Interviewer: The target is a gamma-glutamylcyclotransferase from Gammaproteobacteria: MALTSDTLVAVYGTLKRGCSNHHLLRKAHWLGRDRLAALALYDLGPYPAVAPAASRKFTPGVQVEIYRVTPGQLLQLDILEDHREHNPAAGLYQRQLRPSRFGPAWVYLYNGALKGQRVVPSGSW

The starting design is a 65-residue minibinder: MSEEDREFVLNQMKGFRDLRPNLSNEELYELIIKFAKDSKSMREFLEEYGIKLEELKEVFEEFVQ

In silico complex, binder last:
């Protein structure tokens, strides 16, 4: 979905405050923290991955920071995450809207293989 | 529906209007319902908060007044 107005993004990994890619959000408006349901966080080593939870019973959800971003900022995030608007499944990540305390927010979900990877129990990276 | 749950639902509706400011009220409602029905995570969210689809319609009607 192409955007012409500001939107919300929920970040859980290297874009968080104090992390290596946060500079892409330094001019974005921080709204607060949330925990997103029906998602699981995996620690792949140098970075995390989030994907839909396989079972609701054993998922803690995912702790996120939520920012309001301009369309230009969202494009920069799409480049970082390799989100491909015309074929979202082909990128490293794809963004999907999820409900949040502040309204629907974009979350970058990992398209790679996670079979056999352990869920981070806290849901926080 | 609690006031907290209602505020949460209203925030989603406001956000969808912001994303699509030019849709008619009927088109916007259809988008919101499609979002609520198509996503497993959205269905699980509604179940967790105890929100029925009929309650979304009531909230939406107040939202667009």
């Amino acid at each position: 979905m192409a955007l012409t107005s500001d939107t919300l993004v929920a970040v859980y990994g290297t874009l968080k405050r104090g992390c290596s890619n946060h500079h892409l959000l330094r001019k974005a408006h921080w709204l607060g923290r949330d925990r997103l349901a029906a998602l699981a966080l995996y620690d792949l080593g140098p970075y995390p991955a989030v994907a839909p939870a396989a079972s609701r019973k054993f998922t803690p959800g995912v702790q996120v920071e939520i920012y309001r971003v301009t369309p230009g900022q969202l494009l920069q995030l799409d480049i970082l995450e390799d989100h491909r608007e015309h074929n979202p499944a082909a990128g490293l990540y794809q963004r999907q809207l999820r409900p949040s305390r502040f309204g629907p927010a974009w979350v970058y979900l990992y398209n790679g293989a996670l079979k056999g990877q352990r869920v981070v129990p806290s849901g926080s990276w | 529906m609690s006031e907290e749950d209602r505020e949460f639902v209203l925030n989603q509706m406001k956000g969808f209007r912001d994303l699509r400011p030019n849709l008619s009220n009927e088109e916007l409602y259809e988008l919101i319902i499609k979002f609520a029905k198509d996503s497993k995570s959205m269905r699980e969210f509604l179940e967790e908060y105890g929100i029925k689809l009929e309650e979304l319609k009531e909230v939406f009607e107040e939202f667009v007044q």

Where do they meet?

Designer: Mainly along target residues Leu97 to Pro104, which form strands and a connecting loop. The binder's helices cover them with Phe8, Gln12, Phe16, Phe35 and Met42, while its Glu47 forms a salt bridge with target Arg56. Every structure and binding outcome here is predicted, and none is measured.

Interviewer: What's the binding verdict on Lys40→Glu in the binder's third helix?

Designer: Lys40 only grazes target Ala53. The prediction is favorable: stronger binding, so this mutant becomes the parent sequence. Glu40 brushes target Ala38, Pro52 and Arg98, and a negative charge probably suits that arginine better.

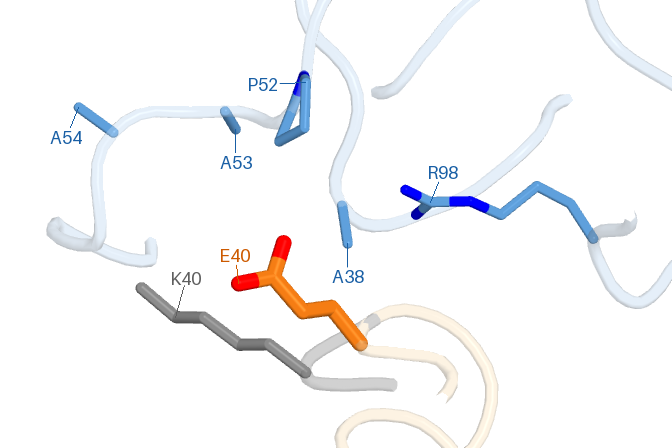
Lys40→Glu near target Ala38, Pro52, Ala53 and Arg98, with the old side chain gray, the new one orange and target residues blue. Dashes in these pictures mark polar contacts in a single prediction; the discussion ignores those that don't recur across predictions.

Interviewer: What happens to binding with Leu31→Phe and Glu44→Leu together?

Designer: Leu31, in the second helix, rests on target Met1, and Glu44, in the third, on target Ala38. Predicted binding drops sharply. Both contacts persist and Leu44 reaches target Arg56, but binder Phe16 loses target Leu97. Removing an acid near Arg56 may hurt, though neither change is isolated.

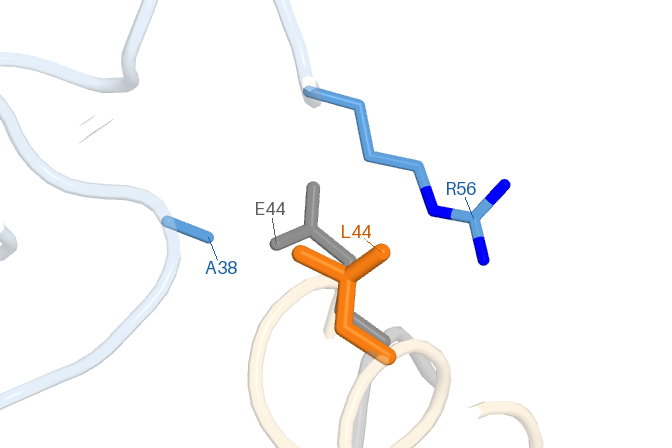
Glu44→Leu beside target Ala38 and Arg56.

Interviewer: Is the Ser41→Phe mutant stronger or weaker than the parent sequence?

Designer: Ser41, in the third helix, touches target Ala37 and Pro99 and hydrogen-bonds to Arg98 and the Ala37 backbone. The mutant is predicted to be weaker. The ring contacts those residues and target Ala38, but apparently cannot make up for the lost hydrogen bonds.

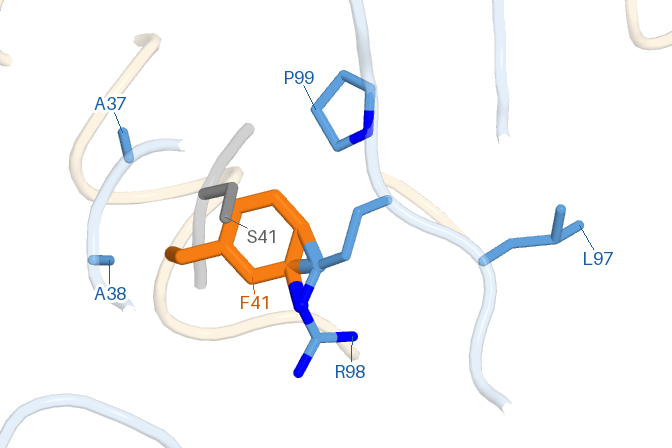
Ser41→Phe among target Ala37, Ala38, Arg98 and Pro99.

Interviewer: What's the verdict on Phe35→Leu?

Designer: Phe35, in the second helix, lies across target Leu97, Arg98 and Pro99. Very unfavorable: much weaker predicted binding. No reliable bound arrangement emerges, suggesting that leucine cannot replace the broad ring.

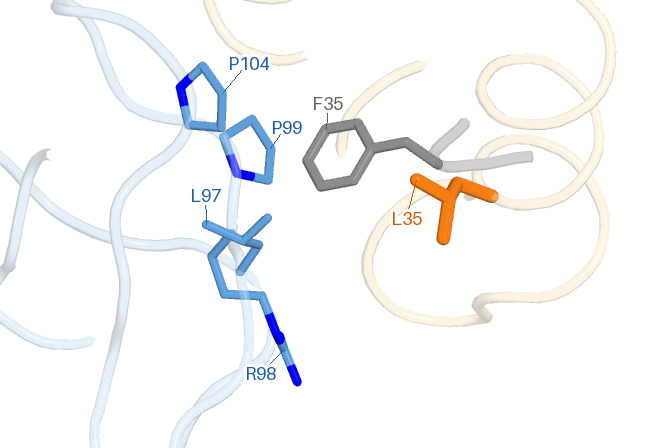
Phe35→Leu near target Leu97, Arg98 and Pro99.

Interviewer: What happens with Gln12→Thr plus Ser41→Asn?

Designer: Gln12, in the first helix, touches target Pro99, Gly103 and Pro104 and hydrogen-bonds to the Ser100 backbone. Ser41 bonds to target Ala37 and Arg98. Computed binding falls steeply, and the binder's placement becomes uncertain. Either change could disrupt hydrogen bonds that need a precise reach.

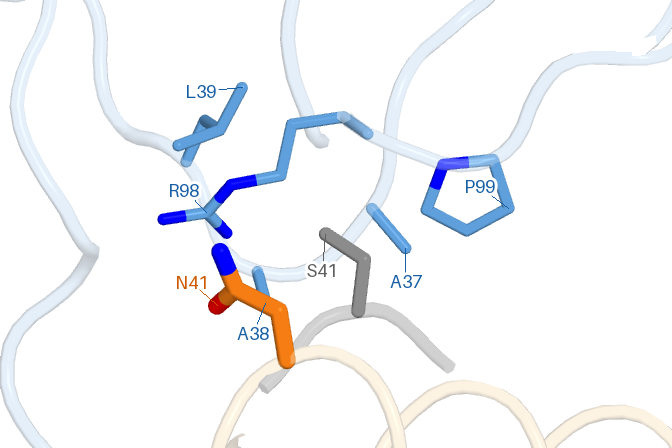
Ser41→Asn, overlaid on the parent sequence's pose, near target Ala37, Arg98 and Pro99.

Interviewer: Is Arg20→Tyr stronger or weaker?

Designer: Arg20 sits in a binder loop against target Met1. Weaker, by prediction. Tyrosine also touches Met1, so the contacts don't explain the loss.

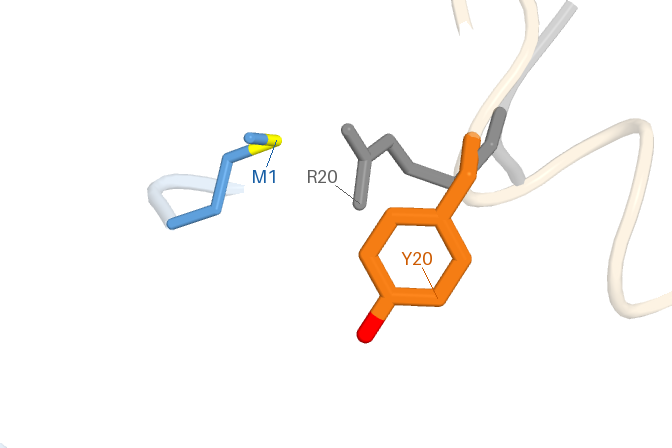
Arg20→Tyr beside target Met1.

Interviewer: What's the verdict on Leu19→Glu?

Designer: Leu19, in the first helix, skims target Met1, Thr7, Leu97 and Pro104. The prediction is strongly unfavorable, with no dependable placement. These largely nonpolar surroundings probably accommodate a charge poorly.

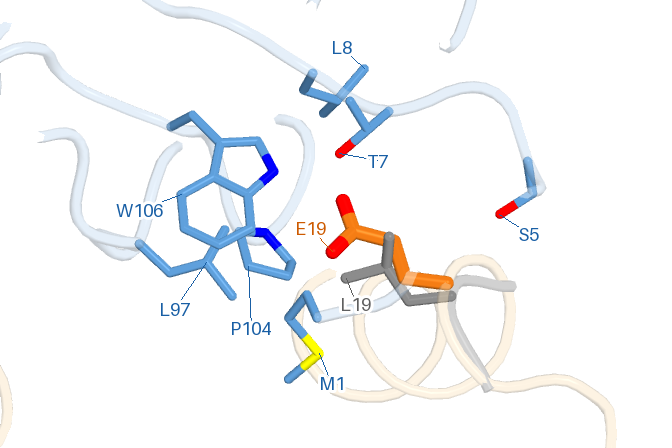
Leu19→Glu, overlaid on the parent sequence's pose, near target Met1, Thr7, Leu97 and Pro104.

Interviewer: What happens to binding in the Phe8→Met mutant?

Designer: Phe8, in the first helix, covers target Pro99, Ser100 and Arg101. Binding is expected to fall a long way. Methionine retains only Arg101, and binder Phe35 loses target Arg98. Binder Glu44 gains a salt bridge to target Arg56 and binder Phe45 meets target Pro99, but these seem poor compensation for the ring's coverage.

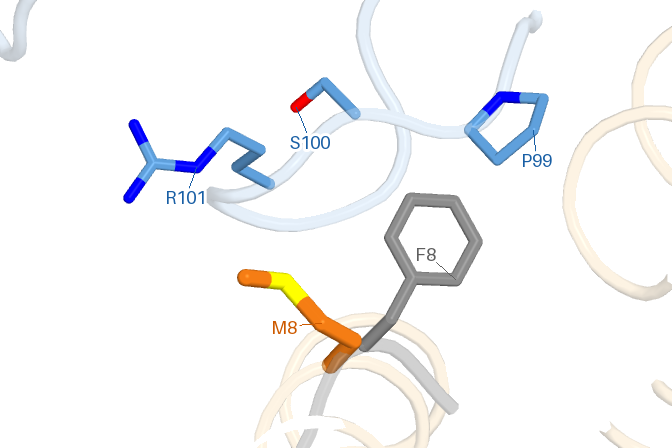
Phe8→Met beside target Pro99, Ser100 and Arg101.

Interviewer: Is Asp18→Ser with Leu19→Val stronger or weaker?

Designer: In the parent sequence, first-helix Asp18 just brushes target Ser5, while Leu19 skims its largely nonpolar patch. Far weaker, as modelled, and without a trustworthy bound position. Valine may be too short, but the effects cannot be separated.

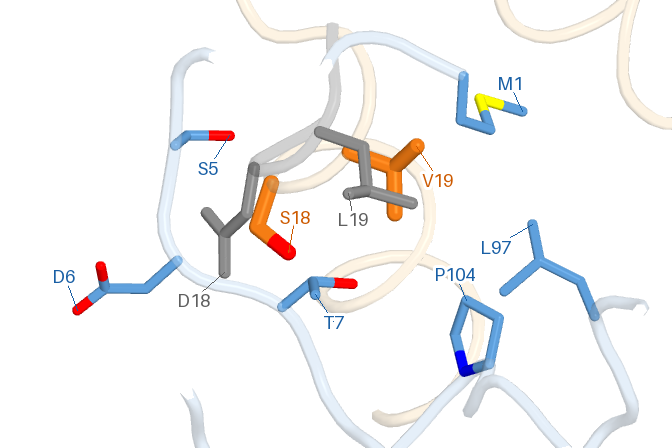
Asp18→Ser and Leu19→Val, overlaid on the parent sequence's pose, near target Met1, Ser5 and Leu97.

Interviewer: What's the verdict on Asp18→Asn with Glu48→Asp?

Designer: Asp18 has that light touch on target Ser5, and Glu48, in the third helix, has no lasting target contact. Favorable: predicted binding strengthens, and both changes join the parent sequence. Asn18 hydrogen-bonds through its backbone to target Ser5 and also bonds to the backbone of target Asp6. Asp48 forms a salt bridge with target Arg56, which binder Glu44 now touches too. Either change, or both, could be responsible.

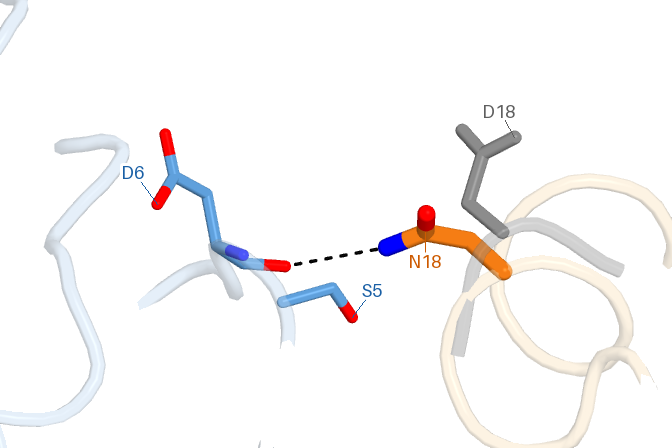
Asp18→Asn beside target Ser5 and Asp6.

Interviewer: What happens with Arg20→Phe and Ser41→Asp?

Designer: Arg20 leans on target Met1, while Ser41 bonds to target Ala37 and Arg98 and touches Pro99. Predicted binding drops greatly. Phe20 keeps the Met1 contact. Asp41 touches target Ala38 and pairs with Arg98, but the salt bridges from binder Glu40 to target Arg98 and binder Asp48 to target Arg56 disappear. Asp41 may compete with Glu40, although Phe20 could also contribute.

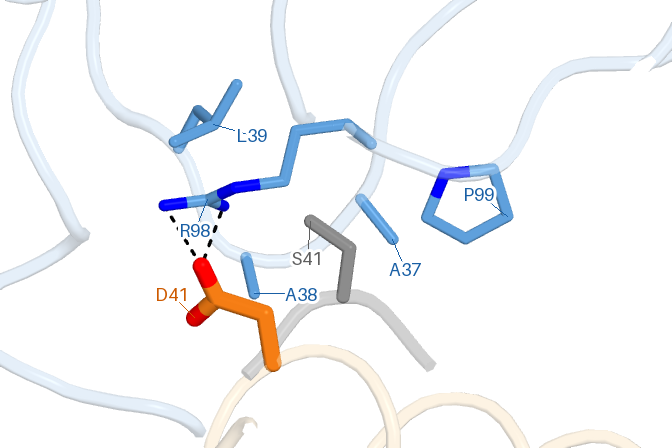
Ser41→Asp among target Ala37, Ala38, Arg98 and Pro99.

Interviewer: Is Gly15→Tyr stronger or weaker?

Designer: Gly15, in the first helix, lightly touches target Pro104. Much weaker in the prediction, which cannot place the binder reliably. There is probably too little room for a ring.

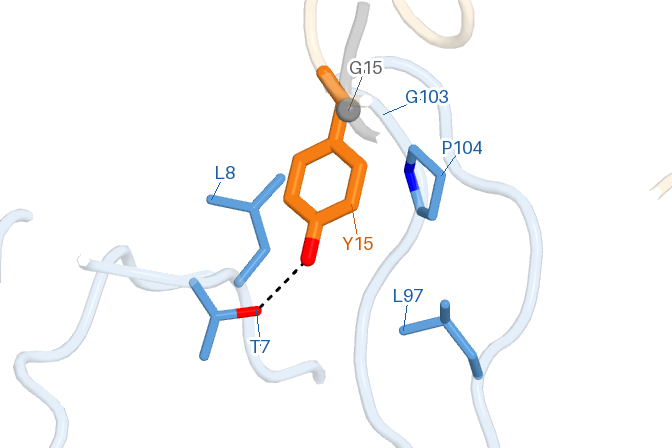
Gly15→Tyr near target Thr7, Leu97 and Pro104.

Interviewer: What's the verdict on Met42→Thr?

Designer: Met42, in the third helix, presses on target Pro99. Very unfavorable for computed binding. Thr42 makes no consistent target contact. Binder Phe45 reaches target Pro99, but binder Ser41 loses it, and binder Glu40 loses its salt bridge. Methionine's length probably helps seat this helix.

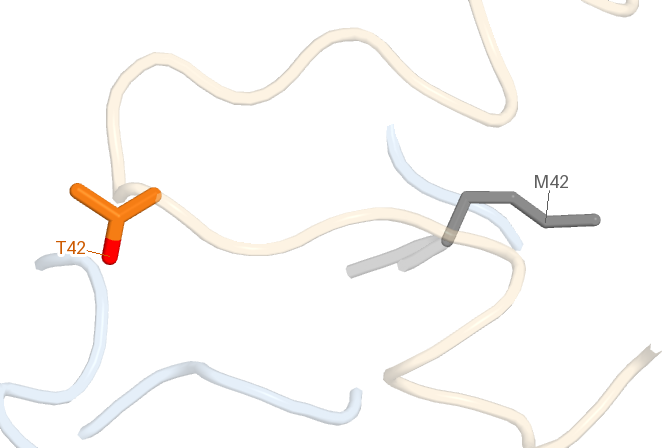
Met42→Thr, with the earlier binder overlaid on the new pose and no target residue close enough to draw.

Interviewer: What happens in the Gly15→Asp mutant?

Designer: The glycine grazes target Pro104. Expected binding falls sharply, leaving no convincing bound arrangement. Since tyrosine also fares badly, limited space seems a likelier explanation than charge alone.

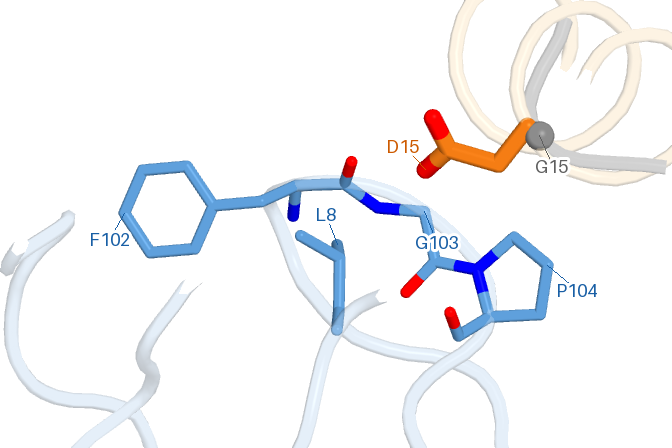
Gly15→Asp, overlaid on the parent sequence's pose, near target Phe102, Gly103 and Pro104.

Interviewer: Is Leu19→Ala stronger or weaker?

Designer: Leu19 now rests against target Leu97. The mutant is predicted to be far weaker, and its placement is unsettled. Alongside the glutamate result, this suggests the position needs both reach and nonpolar character.

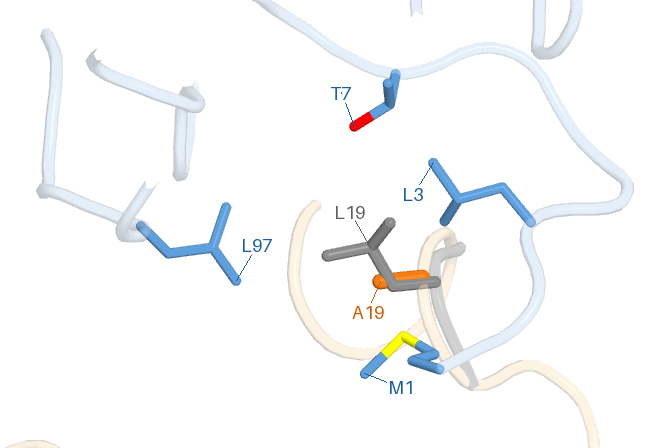
Leu19→Ala, overlaid on the parent sequence's pose, near target Met1, Leu3, Thr7 and Leu97.

Interviewer: What's the verdict on Tyr49→Arg?

Designer: Tyr49, in the third helix, has no persistent target contact. Favorable: stronger predicted binding, so Arg49 enters the parent sequence. It has no persistent contact either, which leaves the gain unexplained.

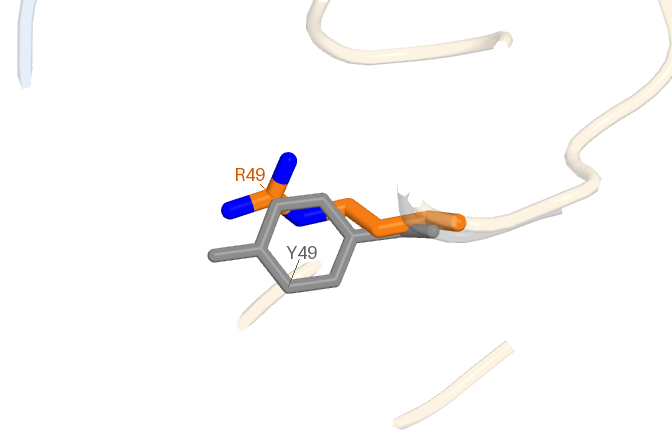
Tyr49→Arg, with no target residue close enough to draw.

Interviewer: What happens with Asn11→Gly and Leu19→Val?

Designer: Asn11, in the first helix, hydrogen-bonds to the backbone of target Arg101, and Leu19 now lies against target Met1 and Leu97. Modelled binding drops steeply, with no reliable placement. Glycine removes the amide and may loosen the helix, while valine shortens the reach, so either could matter.

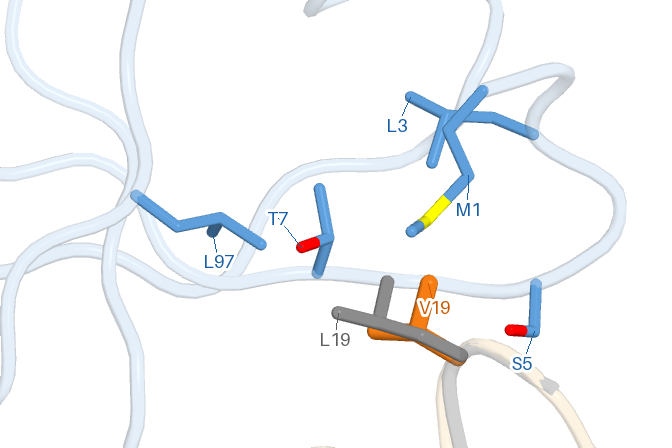
Leu19→Val, overlaid on the parent sequence's pose, near target Met1, Thr7 and Leu97.

Interviewer: Which design comes out best overall?

Designer: The one carrying Lys40→Glu, Asp18→Asn, Glu48→Asp and Tyr49→Arg. Its interface is modelled with confidence, and its predicted binding is far better than the starting design's.

Its sequence is: MSEEDREFVLNQMKGFRNLRPNLSNEELYELIIKFAKDSESMREFLEDRGIKLEELKEVFEEFVQ

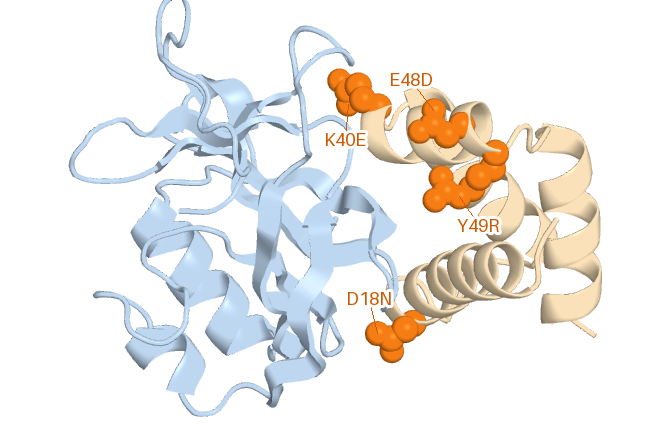
The whole final complex, with the target pale blue, the binder pale orange and side chains that differ from the start as orange spheres.

Interviewer: What does this target want from a binder?

Designer: The predictions favor nonpolar cover over the target's Leu97 to Pro104 stretch: aromatic rings at binder positions 8 and 35, a long methionine at 42 and leucine at 19, with glycine at 15 where space appears tight. Binder Phe16 adds cover, though no mutant tests it.

Around that core, they favor hydrogen bonds from a small serine at binder position 41 and, less certainly, amides at 11, 12 and 18. Acids suit the target's arginines, with binder Glu40 facing target Arg98 and binder Glu44, Glu47 and Asp48 around target Arg56, although only Glu40 is tested alone. Arginine is preferred at binder positions 20 and 49 for unclear reasons.

They argue against shrinking the binder's core side chains, placing a charge at 19, or adding bulk at 15 or 41, even when a mutant gains a new contact in return.